The site on this target is a helical surface with two characters at once. Greasy patches of methionine, alanine and leucine lie among many lysines, with a few acidic residues scattered between them. A binder has to cover the greasy parts with side chains that avoid water, yet answer the positive charges with negative ones, and each position must do the job its own neighborhood calls for. The target is a putative translationally controlled tumor protein from Oxymonadida, and the sequence shown may be only one domain of it.

Target sequence: MRIYKDIFTNDEMCSDAFPLKLISSVVMEIEAKMIKEGVGDIDIGANPSSEEAEDAIQDDVVMVNNVISVFHLQETPFDKKSFMTYIKAYMKRIKEYLEKNKPERVAGFMADIQDFVKDILKRFDDFQFFTGEQMDPEAGIAIMFYKEDGITPYFYFFRDGLKEEKY

The binder is a 69-residue miniprotein made of two helices joined by a loop.

Starting binder sequence: QKKRERLEKILMELLKLLIRLMMKRKMKKKGGKGNNGDDDEEEEEFYAWLIKELMKVMAKFMKELKKAQ

Nobody has made or tested any of these proteins: the structures are computed models, and every effect on binding is a prediction.

In the starting model, the binder's first helix lays Ile10, Leu14, Leu17 and Leu21 along target residues from Pro103 to Gln114. Its Arg6 pairs with target Glu104, and its Lys24 with target Asp115. The second helix carries a row of acids facing target lysines: Asp39 toward Lys80, Glu43 toward Lys118, Glu45 toward Lys88 and Glu53 toward Lys95. Between those acids, binder residues Phe46, Trp49, Leu50 and Leu54 cover target methionines. Each trial below alters the parent sequence, meaning the best design so far, and is compared with it.

Trial 1 makes one swap in the second helix, valine 57 to serine. The result is a large predicted gain, and Ser57 joins the parent sequence. Val57 rests against target Lys95, a greasy side chain beside a charged one. Ser57 instead forms hydrogen bonds with target Lys95 and Glu99. The likely reason is polarity: a small polar side chain suits this charged pair better than a greasy one does.

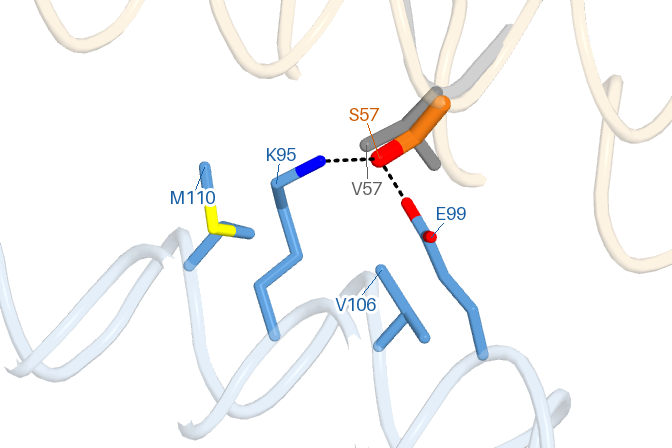
Valine 57 to serine, with the old side chain in gray, the new one in orange, and target residues Lys95, Glu99, Val106 and Met110 in blue. Here and below, any dashes link polar atoms that lie close in one sampled model; the text follows the consensus of the predictions, so the two can differ.

Trial 2 shortens an acid in the second helix, glutamate 45 to aspartate. No real change in binding is predicted, so Glu45 stays. The longer side chain touches target Met84 and forms a salt bridge with target Lys88. Asp45 gives up the methionine contact but holds the salt bridge. Keeping the negative charge probably preserves most of what matters here.

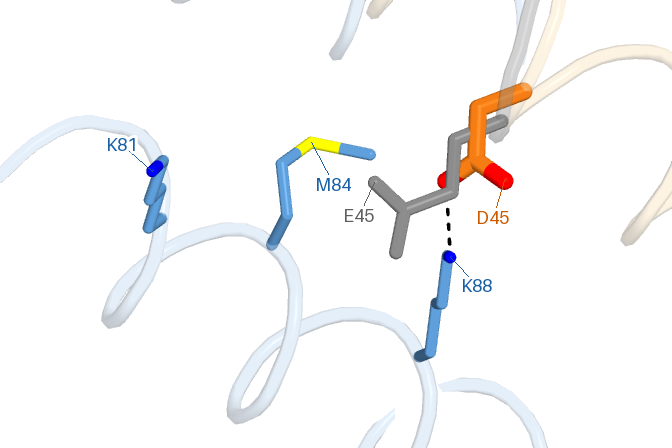
Glutamate 45 to aspartate, beside target residues Lys81, Met84 and Lys88.

Trial 3 makes the same kind of swap near the start of the second helix, glutamate 42 to aspartate. The predicted effect is again about level, and the parent sequence is unchanged. Glu42 lies against target Lys80, Met84 and Leu121, whereas Asp42 only grazes those three. The shorter side chain reaches less far but carries the same charge, which may be why so little is lost.

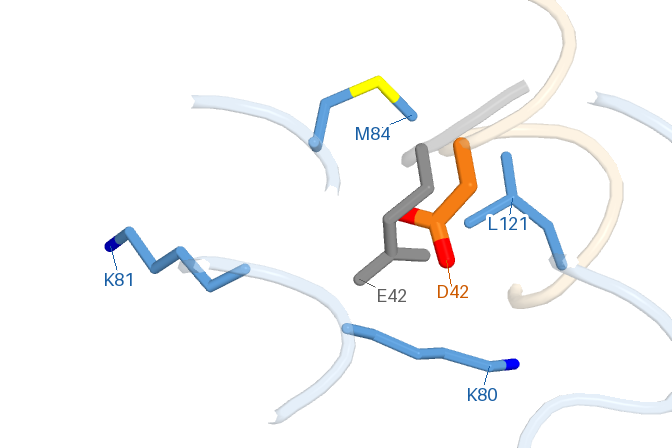
Glutamate 42 to aspartate, beside target residues Lys80, Lys81, Met84 and Leu121.

Trial 4 pairs two swaps in the middle of the second helix, tyrosine 47 to glutamine and leucine 50 to phenylalanine. Together they bring no clear predicted gain or loss, and neither is kept. Tyr47 hydrogen-bonds to target Gln114 and Lys118, and Gln47 loses both bonds, keeping only a light touch on Gln114. Phe50 keeps Leu50's contacts with target Met110 and Gln114 and adds Met91. The larger greasy surface may offset the lost hydrogen bonds, but the pair cannot show each swap's share.

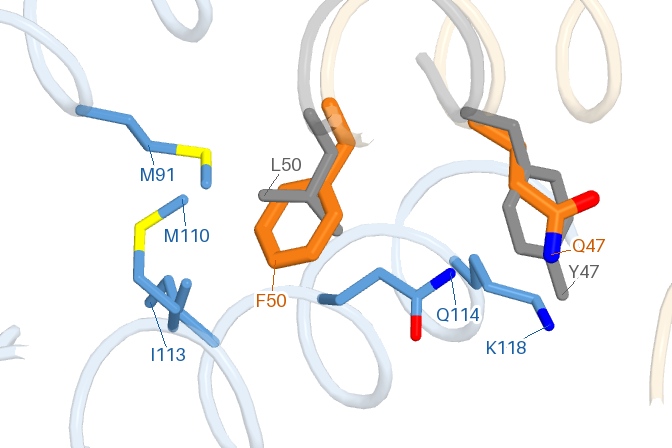
Tyrosine 47 to glutamine and leucine 50 to phenylalanine, beside target residues Met91, Met110, Ile113, Gln114 and Lys118.

Trial 5 puts in two aromatic residues, leucine 14 to phenylalanine in the first helix and glutamate 53 to tyrosine in the second. This is a large predicted loss, and both swaps are dropped. In the parent sequence, Leu14 sits on target Ala107, while Glu53 lies along target Lys92 and Lys95 and forms a salt bridge with Lys95. The model finds no reliable placement for the variant, so its new contacts cannot be read. Tyrosine's lack of a negative charge beside two lysines may contribute, though the bulkier residue 14 could matter too.

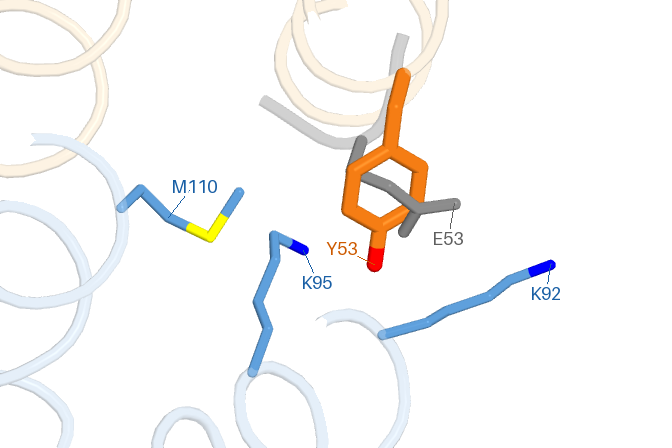
Glutamate 53 to tyrosine, beside target residues Lys92, Lys95 and Met110.

Trial 6 works on the first helix, with glutamate 13 to leucine and arginine 20 to asparagine. The prediction hardly moves, and the parent sequence stands. Glu13 only brushes target Ala107, and Leu13 does no more. Arg20 has a similarly faint touch on target Ala111, which Asn20 loses. Both positions seem to lie at the margin of the interface, where a change of side chain has little to act on.

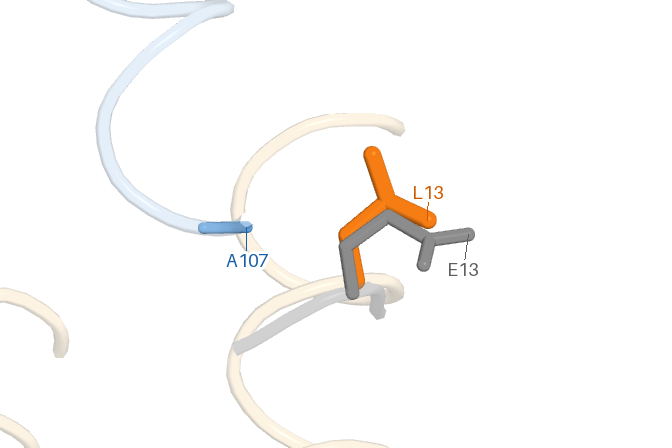
Glutamate 13 to leucine, beside target residue Ala107.

Trial 7 moves to the loop between the helices, asparagine 36 to glutamine. It makes no meaningful predicted difference, and Asn36 remains. Neither side chain keeps a steady contact with the target. The swap also preserves the polar amide and merely lengthens it, so a flat result is unsurprising.

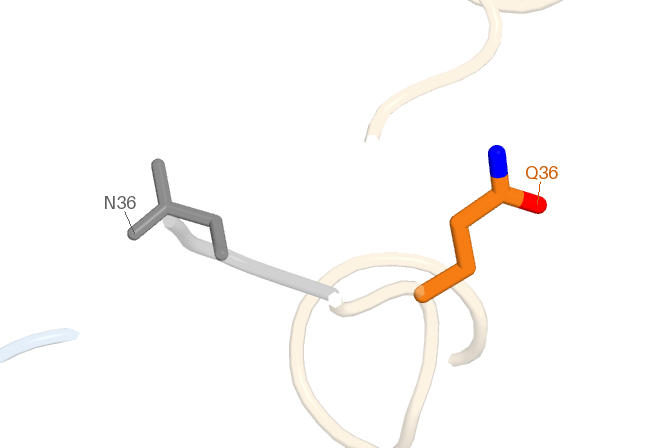
Asparagine 36 to glutamine, with the old binder laid onto the new pose and no target residue close enough to be drawn.

Trial 8 brings two swaps to the early part of the second helix, aspartate 39 to leucine and phenylalanine 46 to isoleucine. The pair gives a plain predicted gain, and both enter the parent sequence. Asp39 forms a salt bridge with target Lys80; Leu39 gives that up and rests on target Leu121. Ile46 keeps Phe46's contacts with target Met84 and Val117, loses Gln114 and also reaches Leu121. More greasy contact around Leu121 may outweigh the lost salt bridge, but the two swaps are not separated.

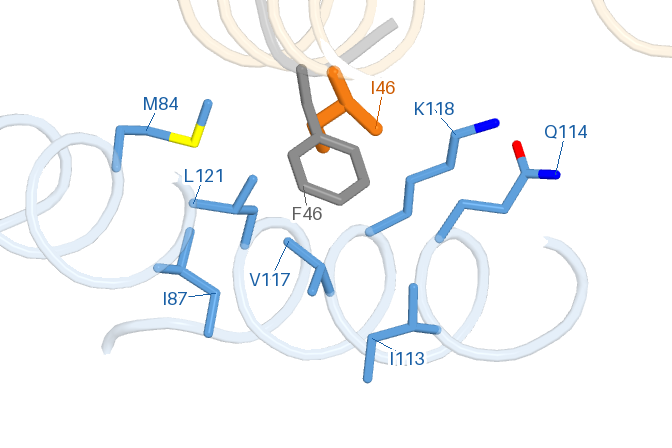
Phenylalanine 46 to isoleucine, beside target residues Met84, Ile87, Ile113, Gln114, Val117, Lys118 and Leu121.

Trial 9 reverses a charge in the second helix, glutamate 43 to arginine. A large predicted loss follows, and Glu43 is retained. Glu43 lies against target Lys118 and forms a salt bridge with it. The variant has no dependable modelled pose, so where Arg43 would go is unknown. Still, a positive side chain in place of a negative one should repel that lysine, which is the probable cause.

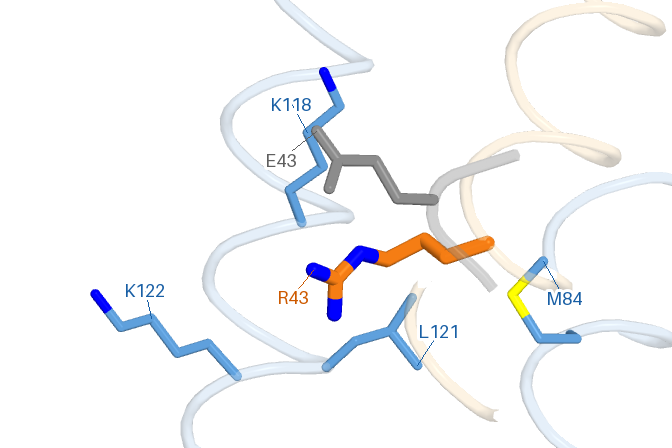
Glutamate 43 to arginine, laid onto the earlier pose beside target residues Met84, Lys118, Leu121 and Lys122.

Trial 10 places a charge on the greasy side of the first helix, leucine 17 to aspartate. The prediction stays about level, and the parent sequence keeps Leu17. That leucine covers target Met110 and Ala111; Asp17 leaves the methionine but touches Ala107 and Ala111. A charged residue would normally be expected to fare poorly against such neighbors, and the contacts do not explain why it costs so little.

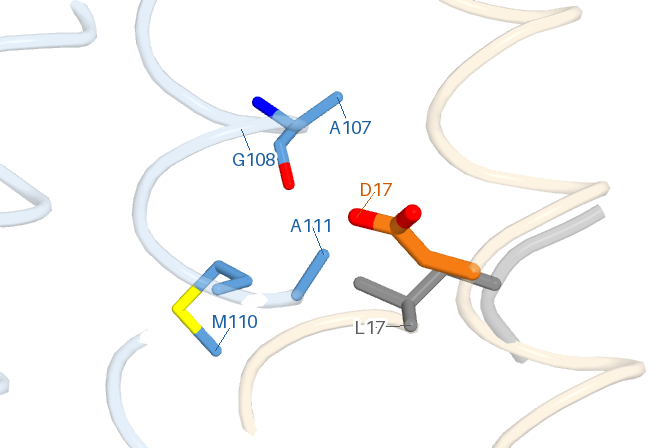
Leucine 17 to aspartate, beside target residues Ala107, Gly108, Met110 and Ala111.

Trial 11 trims two greasy residues, leucine 17 to valine in the first helix and tryptophan 49 to phenylalanine in the second. Here there is a plain predicted gain, and both swaps are carried forward. Val17 keeps contact with target Met110 and Ala111 and adds Ala107. Phe49 stays on target Lys88 and Met91 but leaves Lys92 and Met110. Elsewhere, the binder's Lys24 forms a salt bridge with target Asp115. The smaller side chains may simply fit better, although the trial cannot say which swap helps.

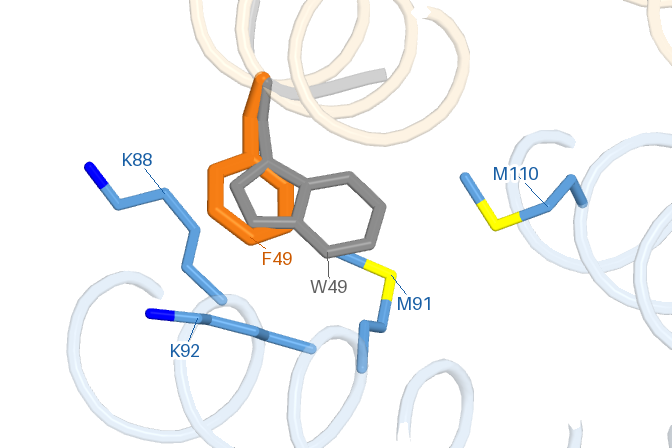
Tryptophan 49 to phenylalanine, beside target residues Lys88, Met91, Lys92 and Met110.

Trial 12 returns to position 53 with a single swap, glutamate 53 to valine. Predicted binding suffers a large loss, and the glutamate stays. Glu53 lies along target Lys92 and Lys95, with a salt bridge to Lys95. Valine cannot form that salt bridge, which probably accounts for the loss, though the model gives no trustworthy pose for the variant. With nothing else altered, the effect belongs to this position.

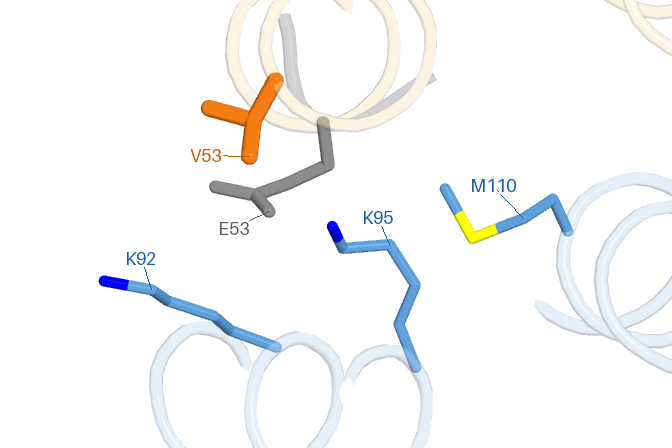
Glutamate 53 to valine, laid onto the earlier pose beside target residues Lys92, Lys95 and Met110.

Trial 13 shortens two side chains in the second helix, phenylalanine 49 to asparagine and glutamate 53 to alanine. The outcome is another large predicted loss, and the parent sequence does not change. Phe49 covers target Lys88 and Met91, and Glu53 again serves target Lys92 and Lys95. No reliable pose emerges for the variant. Losing the charge at 53 could be enough by itself, as trial 12 suggests, so the effect of Asn49 remains unknown.

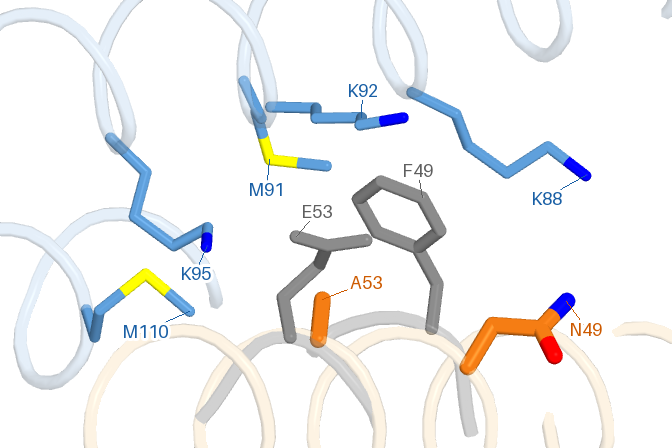
Phenylalanine 49 to asparagine and glutamate 53 to alanine, laid onto the earlier pose beside target residues Lys88, Met91, Lys92, Lys95 and Met110.

Trial 14 tries glutamate 42 to aspartate again, now in the updated parent sequence. As before, the predicted change is negligible, and Glu42 stays. Glu42 now forms a salt bridge with target Lys80 besides touching Lys80 and Met84. Asp42 has only faint contact with those residues and Leu121. The retained negative charge may still be favorable near the lysine, even without a close pairing.

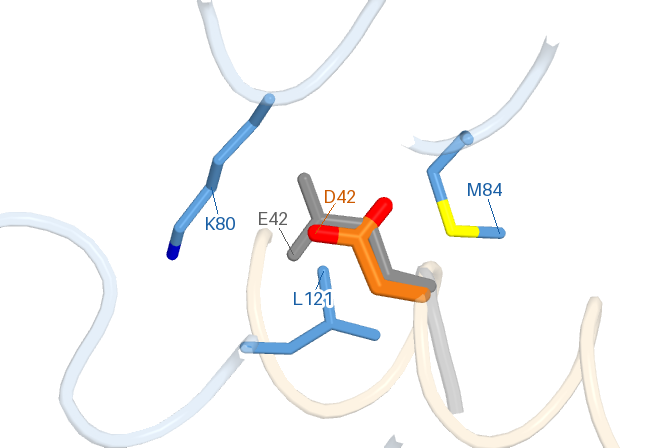
Glutamate 42 to aspartate in the updated parent sequence, beside target residues Lys80, Met84 and Leu121.

Trial 15 removes two positive charges late in the second helix, lysine 56 to alanine and lysine 60 to leucine. The two together leave the prediction roughly where it was, and both lysines remain. Lys56 sits near target Lys92, a mildly unfavorable pairing of like charges, while Ala56 only skims target Lys95. At position 60, lysine and leucine both rest on target Glu99. Relief from repulsion at 56 may be balanced by the loss of a positive charge near Glu99, but the pair leaves this open.

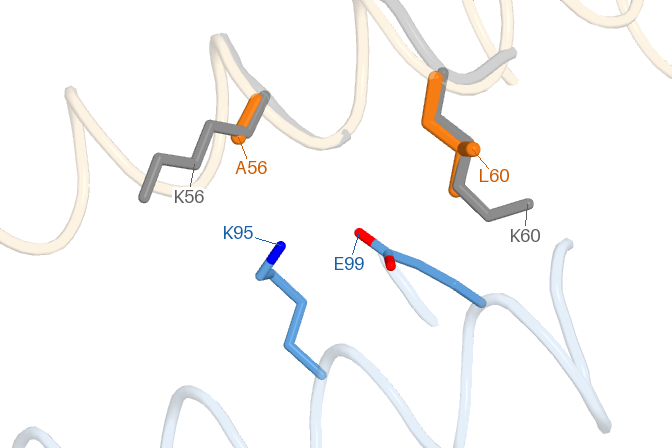
Lysine 56 to alanine and lysine 60 to leucine, beside target residues Lys95 and Glu99.

Trial 16 changes two acids in the second helix, glutamate 42 to lysine and glutamate 53 to glutamine. It brings a large predicted loss, and neither swap is accepted. Glu42 pairs with target Lys80, and Glu53 with target Lys95. The variant has no reliable pose. Each swap removes a negative charge facing a lysine, which likely hurts, but the blame cannot be divided between them.

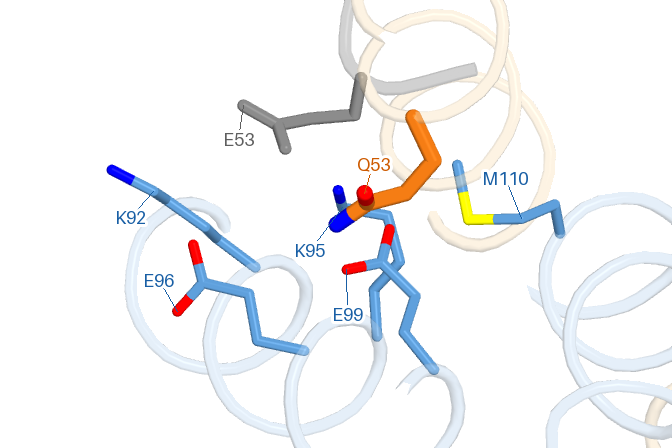
Glutamate 53 to glutamine, laid onto the earlier pose beside target residues Lys92, Lys95, Glu96, Glu99 and Met110.

The best design overall is therefore the parent sequence left by trial 11. It carries valine 17, leucine 39, isoleucine 46, phenylalanine 49 and serine 57, and its predicted gain over the starting design is large.

Final binder sequence: QKKRERLEKILMELLKVLIRLMMKRKMKKKGGKGNNGDLDEEEEEIYAFLIKELMKSMAKFMKELKKAQ

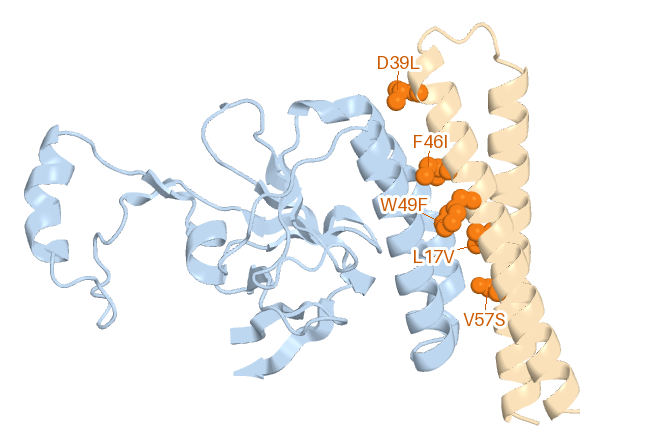
The whole final complex, with the target in pale blue, the binder in pale orange, and the side chains that differ from the start as orange spheres.

What the predictions favor on this target is, first, negative charge facing its lysines. Position 53 of the binder is the clearest case: tyrosine, valine, alanine and glutamine all accompany large predicted losses, and valine does so alone. Glutamate belongs there, opposite target Lys92 and Lys95. Position 43 also favors glutamate, facing target Lys118, and arginine is to be avoided. Positions 42 and 45 are more forgiving about length, since aspartate does about as well as glutamate at each. Lysine at 42 is best avoided with some doubt, because it was tried only alongside a change at 53.

Not every salt bridge is worth protecting, however. Position 39 gives one up for a greasy contact in a pair of swaps that is predicted to help. Leucine at 39 and isoleucine at 46 make a favored combination around target Leu121, as do valine at 17 and phenylalanine at 49 near target methionines and alanines, but the separate contributions are unknown. Position 17 also tolerates aspartate, so its need for a greasy side chain is not strict. At position 50, leucine covers target Met110, and phenylalanine offers no clear advantage in the one pair that includes it.

Position 57 favors a small polar side chain: serine, tested alone, can hydrogen-bond to target Lys95 and Glu99 where valine cannot. Positions 13, 20 and 36 hardly meet the target, and the swaps tried there change little. The broader lesson is to match each side chain to its immediate neighbors, placing acids by lysines, greasy groups by greasy patches and small polar groups by mixed charges, and to spend least effort where the binder scarcely reaches the target.